Engineer: The target is a bacterial recombinase: MKGKSPSAAQKRFHDALCQNVGCVACRNDWIGNFNVLIHHIDGRTKPEAHWLVLPLCAGHHQDGTGAPGLIAVHPYKARFEARYGKQRDLLVWAIEILQTQGQVVPDAALSAAGMLEAA

The starting design is an antibody Fv: VH: QVQLQQSGPRLVRPSQTLSLTCAISGDSITNEFYIWSWIRQSPSRGLEWLGRTLYLDQWYNDYAVSVKSRITVNPDTSRNQFTLQLNSVTPEDTALYYCARFDLRARPGRPYKDYWGQGTLVTVSS VL: QSALTQPASVSGSPGQSITISCTGTSSDLRLDDYLSWYQQHPDKAPKVLLYEVSKRASGVSSRFSGSKSGNTASLTISGLQAEDQADYHCSSLDSSFHLVFGGGTKLTVL

This is the structural model for those sequences.
């Protein structure tokens, strides 16, 4: 059962990740891959679920769905994170990429990623 | 301590193959956090990336468009080294050649630092 | 063929601040997060100073700072010292994730 559909702002954020960051796992390896899916770090049912996402190619998302030899977060979460870092840290990196590119990142995404600080 | 030591001939005749070796100490060529590259430098072209090899459970190579038809980068796990082969050279391939290790991405608690070989000036002349 | 344009030379006096620019063309750069700066002394290999636009590599002085606005990156060296006399190269990845270097800038400290 899918959770709630993403809002317009969440959809724009997903589109920005897919178009401007591409697969963060491939990008970590200096490989450009913009044929990506949105992976939900903690599933789709929590209120913040659609902010806690990564753009991943098929092979890095789900084992057996892409090129051979890729480490997929499903089912190999531990091995994926050993190679690429914690998924929330990868989200922070993806958001930093967007910001460096001059893309607008909504405060809700920054808050969900833990990047907003009260002064 | 990581060190990249280059070797190979310094004079190559036109139409022949330029072949250089980069031997690695203090690290493994199969370390999945790094890219192993060849770069050259000339007064007319500046720094020019030529190609790289990368180990991710298998070897991935990629090459600059300008040399893609003539270049091969070969990793050698048993000798912990990687080679450059550039075919059909012309005097325009005269340059100072470097091998280098580049960090793929900074990670918390890891210093971000590149390592370069000492450079090999290769002259292509008859 | 460089997609990154730098001034050929800049100069400054000890203690001053200088800025070196690096401008990308429309055919080239999607990867601002891979924008790096290298320092190269005569007869030496380059070494990285900054990566990801503004982050300093291991052991690099806080006198070196980086920024980007639009399609132009800047390396700023404050408190200029004689040992800063070197060539400075910017680099990034192109749309195929191939490494590209700027033409280089010779810094002279007078």
């Amino acid at each position: 059962m899918k959770g709630k559909s993403p809002s317009a702002a969440q959809k724009r954020f997903h589109d920005a990740l897919c178009q401007n960051v591409g697969c963060v796992a491939c990008r970590n390896d200096w490989i450009g891959n913009f044929n990506v899916l949105i992976h939900h770090i903690d599933g789709r049912t929590k209120p913040e679920a659609h902010w806690l996402v990564l753009p991943l190619c098929a092979g890095h998302h789900q084992d057996g769905t892409g090129a051979p030899g890729l480490i997929a977060v499903h089912p190999y979460k531990a091995r994926f994170e050993a190679r690429y870092g914690k998924q929330r840290d990868l989200l922070v990196w993806a958001i930093e990429i967007l910001q460096t590119q001059g893309q607008v990142v909504p405060d809700a995404a920054l808050s969900a990623a833990g990047m907003l600080e009260a002064a | 301590q990581v060190q990249l030591q280059q070797s190979g001939p310094r004079l190559v005749r036109p139409s022949q193959t330029l072949s250089l070796t980069c031997a690695i100490s203090g690290d493994s060529i199969t370390n999945e956090f790094y890219i192993w590259s060849w770069i050259r430098q000339s007064p007319s072209r500046g720094l020019e990336w030529l190609g790289r090899t990368l180990y991710l459970d298998q070897w991935y190579n990629d090459y600059a468009v300008s040399v893609k038809s003539r270049i091969t980068v070969n990793p050698d796990t048993s000798r912990n080294q990687f080679t450059l082969q550039l075919n059909s050279v012309t005097p325009e391939d005269t340059a100072l050649y470097y091998c280098a290790r580049f960090d793929l991405r900074a990670r918390p608690g890891r210093p971000y630092k590149d390592y370069w070989g000492q450079g090999t000036l290769v002259t292509v002349s008859s | 063929q460089s997609a990154l344009t730098q001034p050929a030379s800049v100069s400054g006096s000890p203690g001053q601040s200088i800025t070196i620019s690096c401008t990308g063309t429309s055919s080239d750069l999607r990867l601002d997060d891979y924008l790096s700066w290298y320092q190269q002394h005569p007869d030496k290999a380059p070494k990285v100073l900054l990566y990801e636009v503004s982050k300093r590599a291991s052991g690099v002085s806080s006198r070196f700072s980086g920024s980007k606005s639009g399609n132009t990156a800047s390396l700023t060296i404050s408190g200029l010292q004689a040992e800063d006399q070197a060539d400075y190269h910017c680099s990034s990845l192109d749309s195929s994730f191939h490494l590209v270097f700027g033409g280089g800038t010779k810094l002279t400290v007078l």

How does it sit?

Analyst: Every structure and outcome here is computed, with a prediction rather than an assay deciding each comparison. Numbering is sequential along each chain; binder residues are marked heavy or light, and the rest are the target's.

Heavy Ile35, Phe102 and Leu104 and light Tyr34, Leu93 and Phe97 surround target Trp30, on a loop. Heavy Arg105 reaches the neighbouring helices, while light Asp33 and Lys55 form salt bridges with target Arg27 and Glu96, respectively. This design is our first reference.

Engineer: What does heavy L54F do?

Analyst: The leucine grazes Asp29 and Ile31. The variant scores far below the reference and has no reliable pose. A rigid ring may be too bulky here.

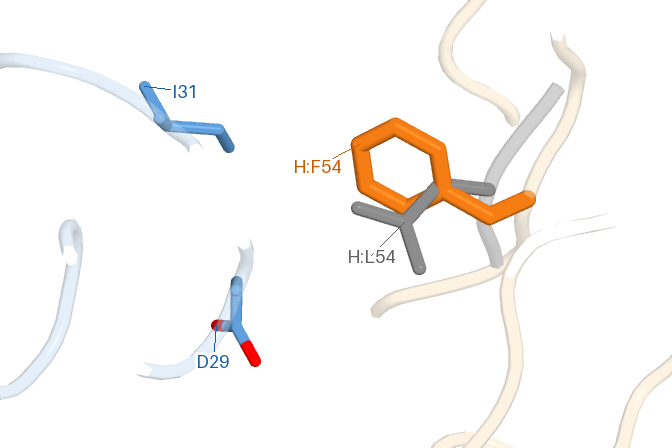
Heavy L54F beside Asp29 and Ile31, with the old side chain gray, the new one orange and target residues blue. These views use one predicted model apiece and draw its polar contacts as dashes; only those that persist from model to model count as bonds in the text.

Engineer: And heavy I35F?

Analyst: The isoleucine rests against Trp30. The trial scores about level, so the reference stays. Phenylalanine still meets Trp30, but heavy Phe102 and Leu104 stop packing there, suggesting an even trade.

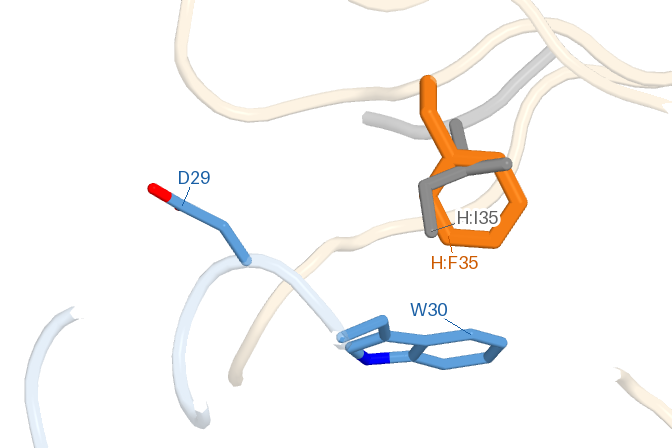
Heavy I35F with target Asp29 and Trp30.

Engineer: What about heavy D103T?

Analyst: The aspartate only brushes Trp30. This change is expected to help greatly and enters the reference. Threonine hardly touches Trp30 either, but heavy Phe33 gains packing against Arg83, and heavy Arg107 a hydrogen bond to the Tyr84 backbone. The benefit may be indirect, through the shape or charge of CDR-H3.

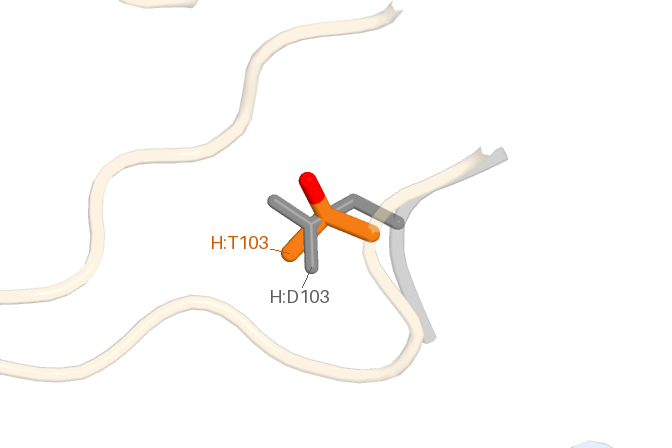
Heavy D103T, with no target residue close enough to draw.

Engineer: Heavy L54Y together with heavy R105S?

Analyst: The leucine skims Asp29. The arginine packs against Asn28 and Trp93 and hydrogen-bonds to Asn28 and the Tyr84 backbone. The pair scores far below the reference. No dependable pose emerges, so contacts cannot explain the drop.

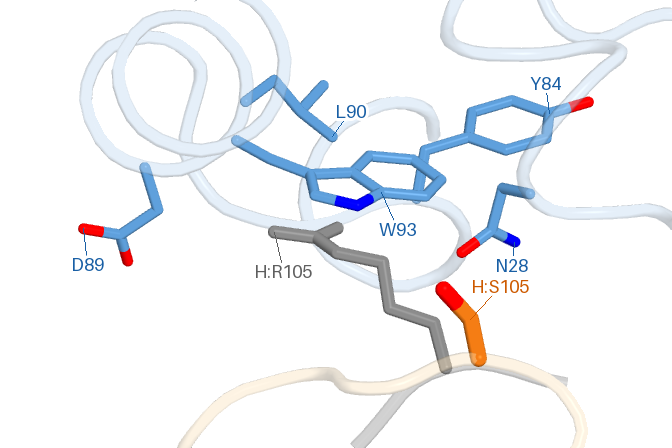
Heavy R105S with target Asn28, Tyr84 and Trp93.

Engineer: Heavy L54G with light R30G?

Analyst: The leucine just reaches Asp29, and the arginine lies near the similarly charged Arg27. This is a much poorer predicted binder. Neither glycine holds a contact, and heavy Arg105 loses its Asn28 hydrogen bond. Added loop flexibility may outweigh any relief from repulsion.

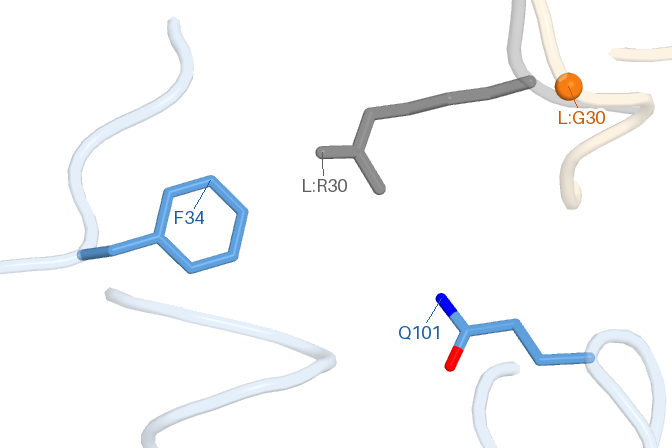
Light R30G with target Phe34 and Gln101.

Engineer: What does heavy R105V do alone?

Analyst: The arginine spans Asn28, Tyr84 and Trp93. Replacing it is expected to hurt greatly. Valine only grazes Asn28 and Trp93, probably because it is too short, and its side chain cannot donate hydrogen bonds.

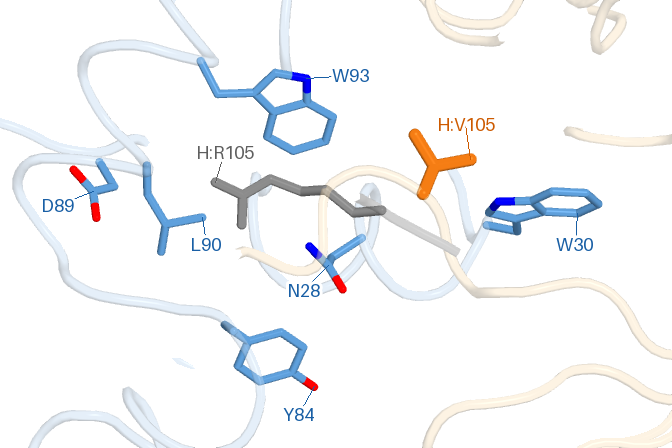
Heavy R105V with target Asn28, Tyr84 and Trp93.

Engineer: And heavy L56G?

Analyst: The leucine lies against Asp29 and Arg83. The variant scores about the same and is not kept. Those contacts fade, while heavy Arg52 gains packing with Trp30 and heavy Asp57 with Leu70, perhaps compensating.

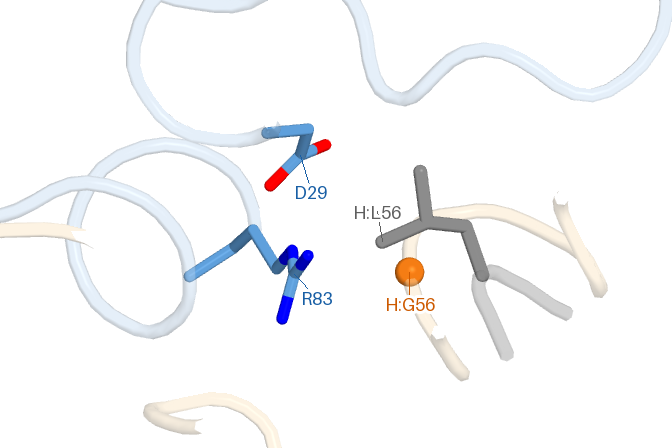
Heavy L56G with target Asp29 and Arg83.

Engineer: How about heavy F102H plus light K55D?

Analyst: The phenylalanine touches Trp30, and the lysine pairs with Glu96. The trial scores far below the reference. Histidine keeps the Trp30 contact, but the salt bridge disappears, as do heavy Arg105's hydrogen bonds. An acid probably suits Glu96 poorly, though neither change is isolated.

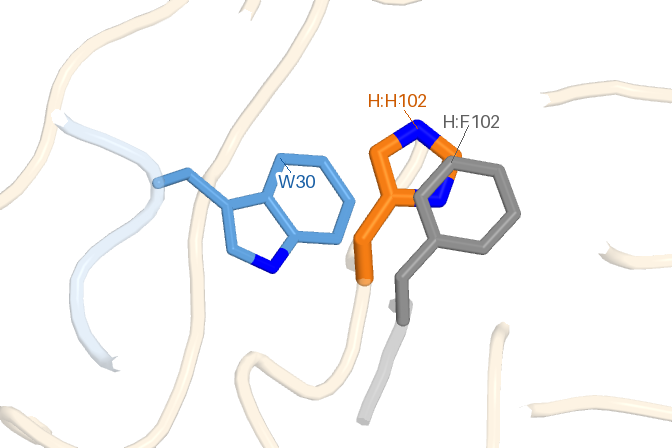
Heavy F102H with target Trp30.

Engineer: Heavy R105I with light D33W?

Analyst: The arginine bonds to Asn28 and Tyr84; the aspartate pairs with Arg27 and touches Ile97. The result is a far poorer predicted binder. Both new residues meet Trp93, and the tryptophan also meets Ile97, but hydrophobic packing apparently cannot replace the lost polar bonds.

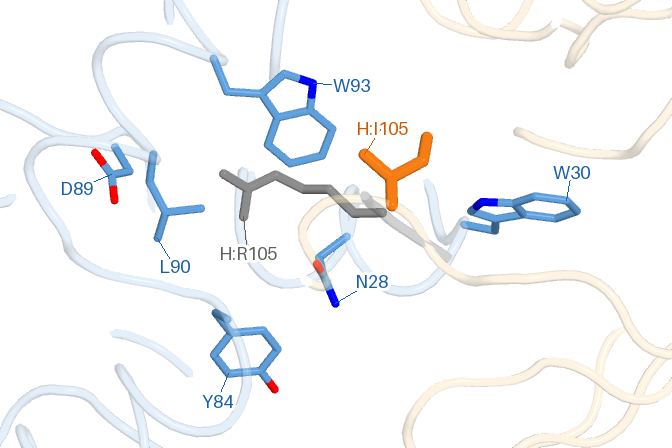
Heavy R105I with target Asn28, Tyr84 and Trp93.

Engineer: And heavy R105V with light E52Y?

Analyst: Besides the same arginine, this replaces a glutamate that hydrogen-bonds to Trp93 and sits near the acidic Glu96. It scores far below the reference, without a trustworthy pose. The valine alone already carries a large penalty, so the tyrosine's part is unclear.

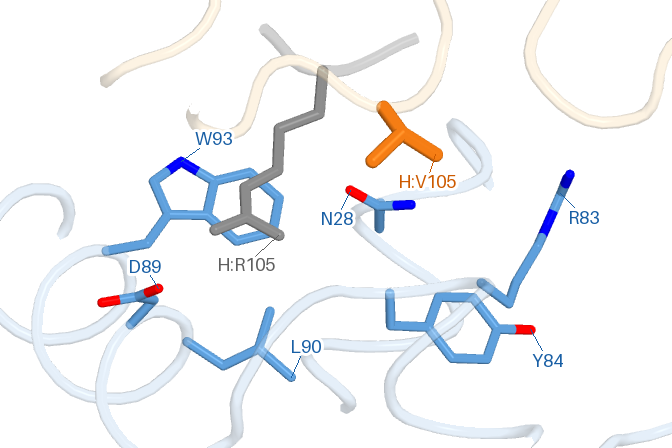
Heavy R105V with target Asn28, Arg83, Tyr84 and Trp93.

Engineer: What happens with heavy L104K?

Analyst: The leucine packs against Asp29 and Trp30, and its backbone hydrogen-bonds to Trp30. The change is expected to help and joins the reference. Lysine keeps the backbone bond and Asp29 packing, trading Trp30 packing for a salt bridge to Asp29. That charge pairing plausibly explains the gain.

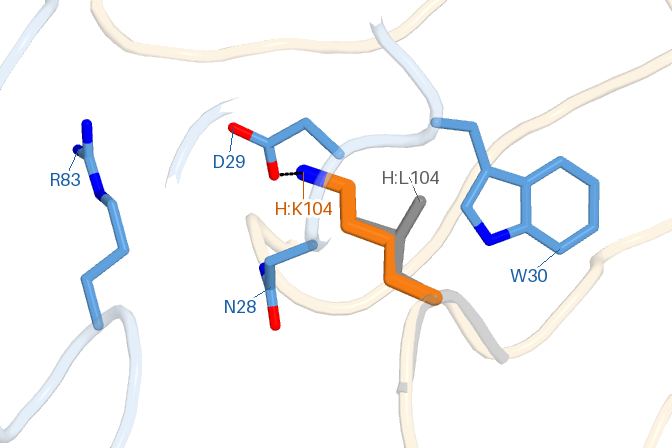
Heavy L104K with target Asp29 and Trp30.

Engineer: Heavy L54M with light Y34F?

Analyst: The leucine brushes Asp29. The tyrosine lies against Arg27 and Trp30 and hydrogen-bonds to the Arg27 backbone. The pair scores above the reference, and both are carried forward. Methionine settles against Asp29 and Ile31, while phenylalanine keeps the ring's packing without the hydrogen bond. A flexible chain may fit where rings seem not to, but the credit cannot be divided.

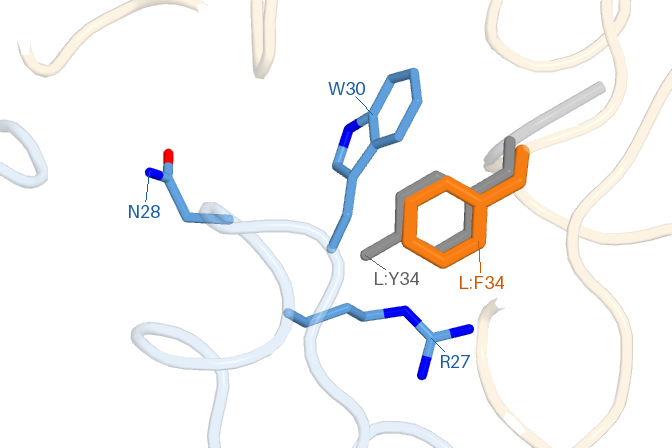
Light Y34F with target Arg27, Asn28 and Trp30.

Engineer: What about heavy R105N?

Analyst: The arginine still bonds to Asn28 and Tyr84 and leans on Trp93. The variant is a poorer predicted binder. Asparagine touches Trp93 and bonds to Asn28 through its own backbone, but misses Tyr84. Polarity without arginine's reach or charge seems insufficient.

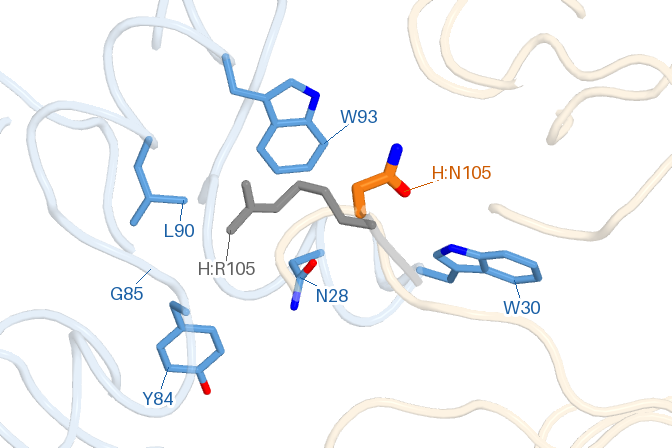
Heavy R105N with target Asn28, Tyr84 and Trp93.

Engineer: Heavy K104T plus light F97Q?

Analyst: The lysine pairs with Asp29, and the phenylalanine covers target Arg27, Trp30, Ile31, Gly32 and Phe34. Together the changes are expected to hurt greatly. Threonine keeps only the backbone bond to Trp30, and glutamine only the Ile31 and Gly32 contacts. Losing the salt bridge, the aromatic cover or both could be responsible.

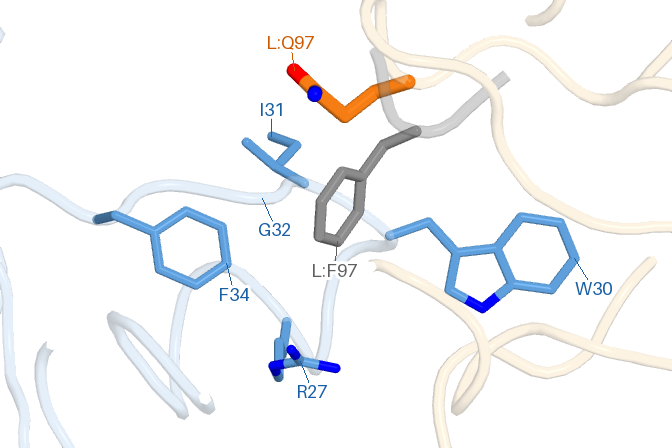
Light F97Q with target Arg27, Trp30, Ile31, Gly32 and Phe34.

Engineer: And light D32S?

Analyst: In the reference, this aspartate forms a salt bridge with Arg27. The trial comes out about even and is not kept. Serine merely skims Thr100 and Gln101. Light Asp33 also pairs with Arg27, which may make a second acid dispensable.

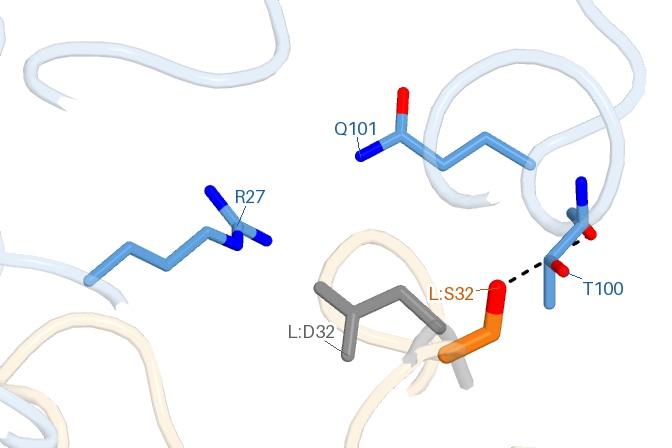
Light D32S with target Arg27, Thr100 and Gln101.

Engineer: Heavy I35V with heavy R105Y?

Analyst: The isoleucine touches Trp30, and the arginine Asn28, Tyr84 and Trp93. The pair scores far below the reference. Valine still meets Trp30, while tyrosine packs against Asn28 and Trp93 without either of arginine's hydrogen bonds. Their loss is the likelier cause, though valine may contribute.

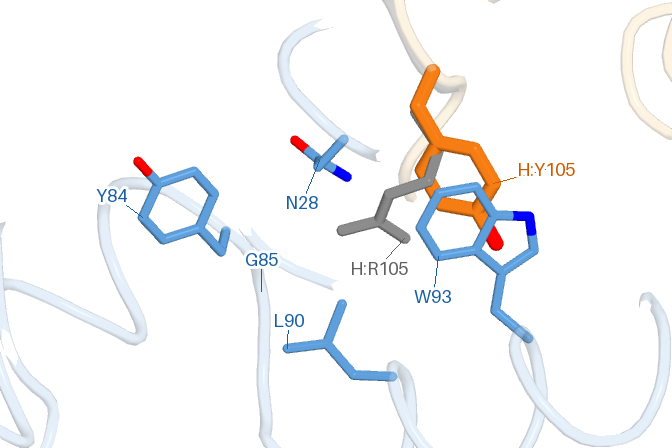
Heavy R105Y with target Asn28, Tyr84 and Trp93.

Engineer: Which design is best overall?

Analyst: The one carrying heavy L54M, D103T and L104K with light Y34F. It has a confidently modelled interface and is a far better predicted binder than the start: VH: QVQLQQSGPRLVRPSQTLSLTCAISGDSITNEFYIWSWIRQSPSRGLEWLGRTMYLDQWYNDYAVSVKSRITVNPDTSRNQFTLQLNSVTPEDTALYYCARFTKRARPGRPYKDYWGQGTLVTVSS VL: QSALTQPASVSGSPGQSITISCTGTSSDLRLDDFLSWYQQHPDKAPKVLLYEVSKRASGVSSRFSGSKSGNTASLTISGLQAEDQADYHCSSLDSSFHLVFGGGTKLTVL

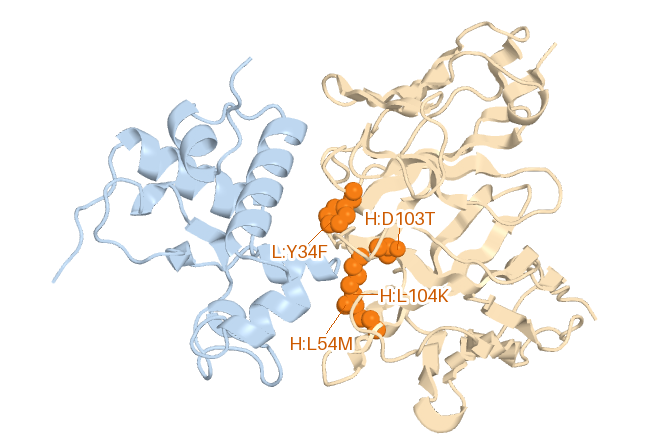
The final complex, with the target pale blue, the binder pale orange and side chains that differ from the start as orange spheres.

Engineer: So what does this target want from a binder?

Analyst: The predictions favor a hydrophobic cradle for Trp30, built from heavy Ile35 and Phe102 and light Phe34, Leu93 and Phe97. Around it they favor complementary charges: heavy Lys104 for Asp29, light Asp33 for Arg27 and light Lys55 for Glu96, although those two light residues are changed only in pairs. They prefer arginine at heavy 105, long enough to bond to both Asn28 and Tyr84, and threonine over aspartate at heavy 103. Methionine appears to suit heavy 54, while heavy 56 and light 32 tolerate smaller residues.

They disfavor aromatic rings at heavy 54, every tried replacement of heavy Arg105, and combinations that give up those salt bridges or light Phe97's broad packing.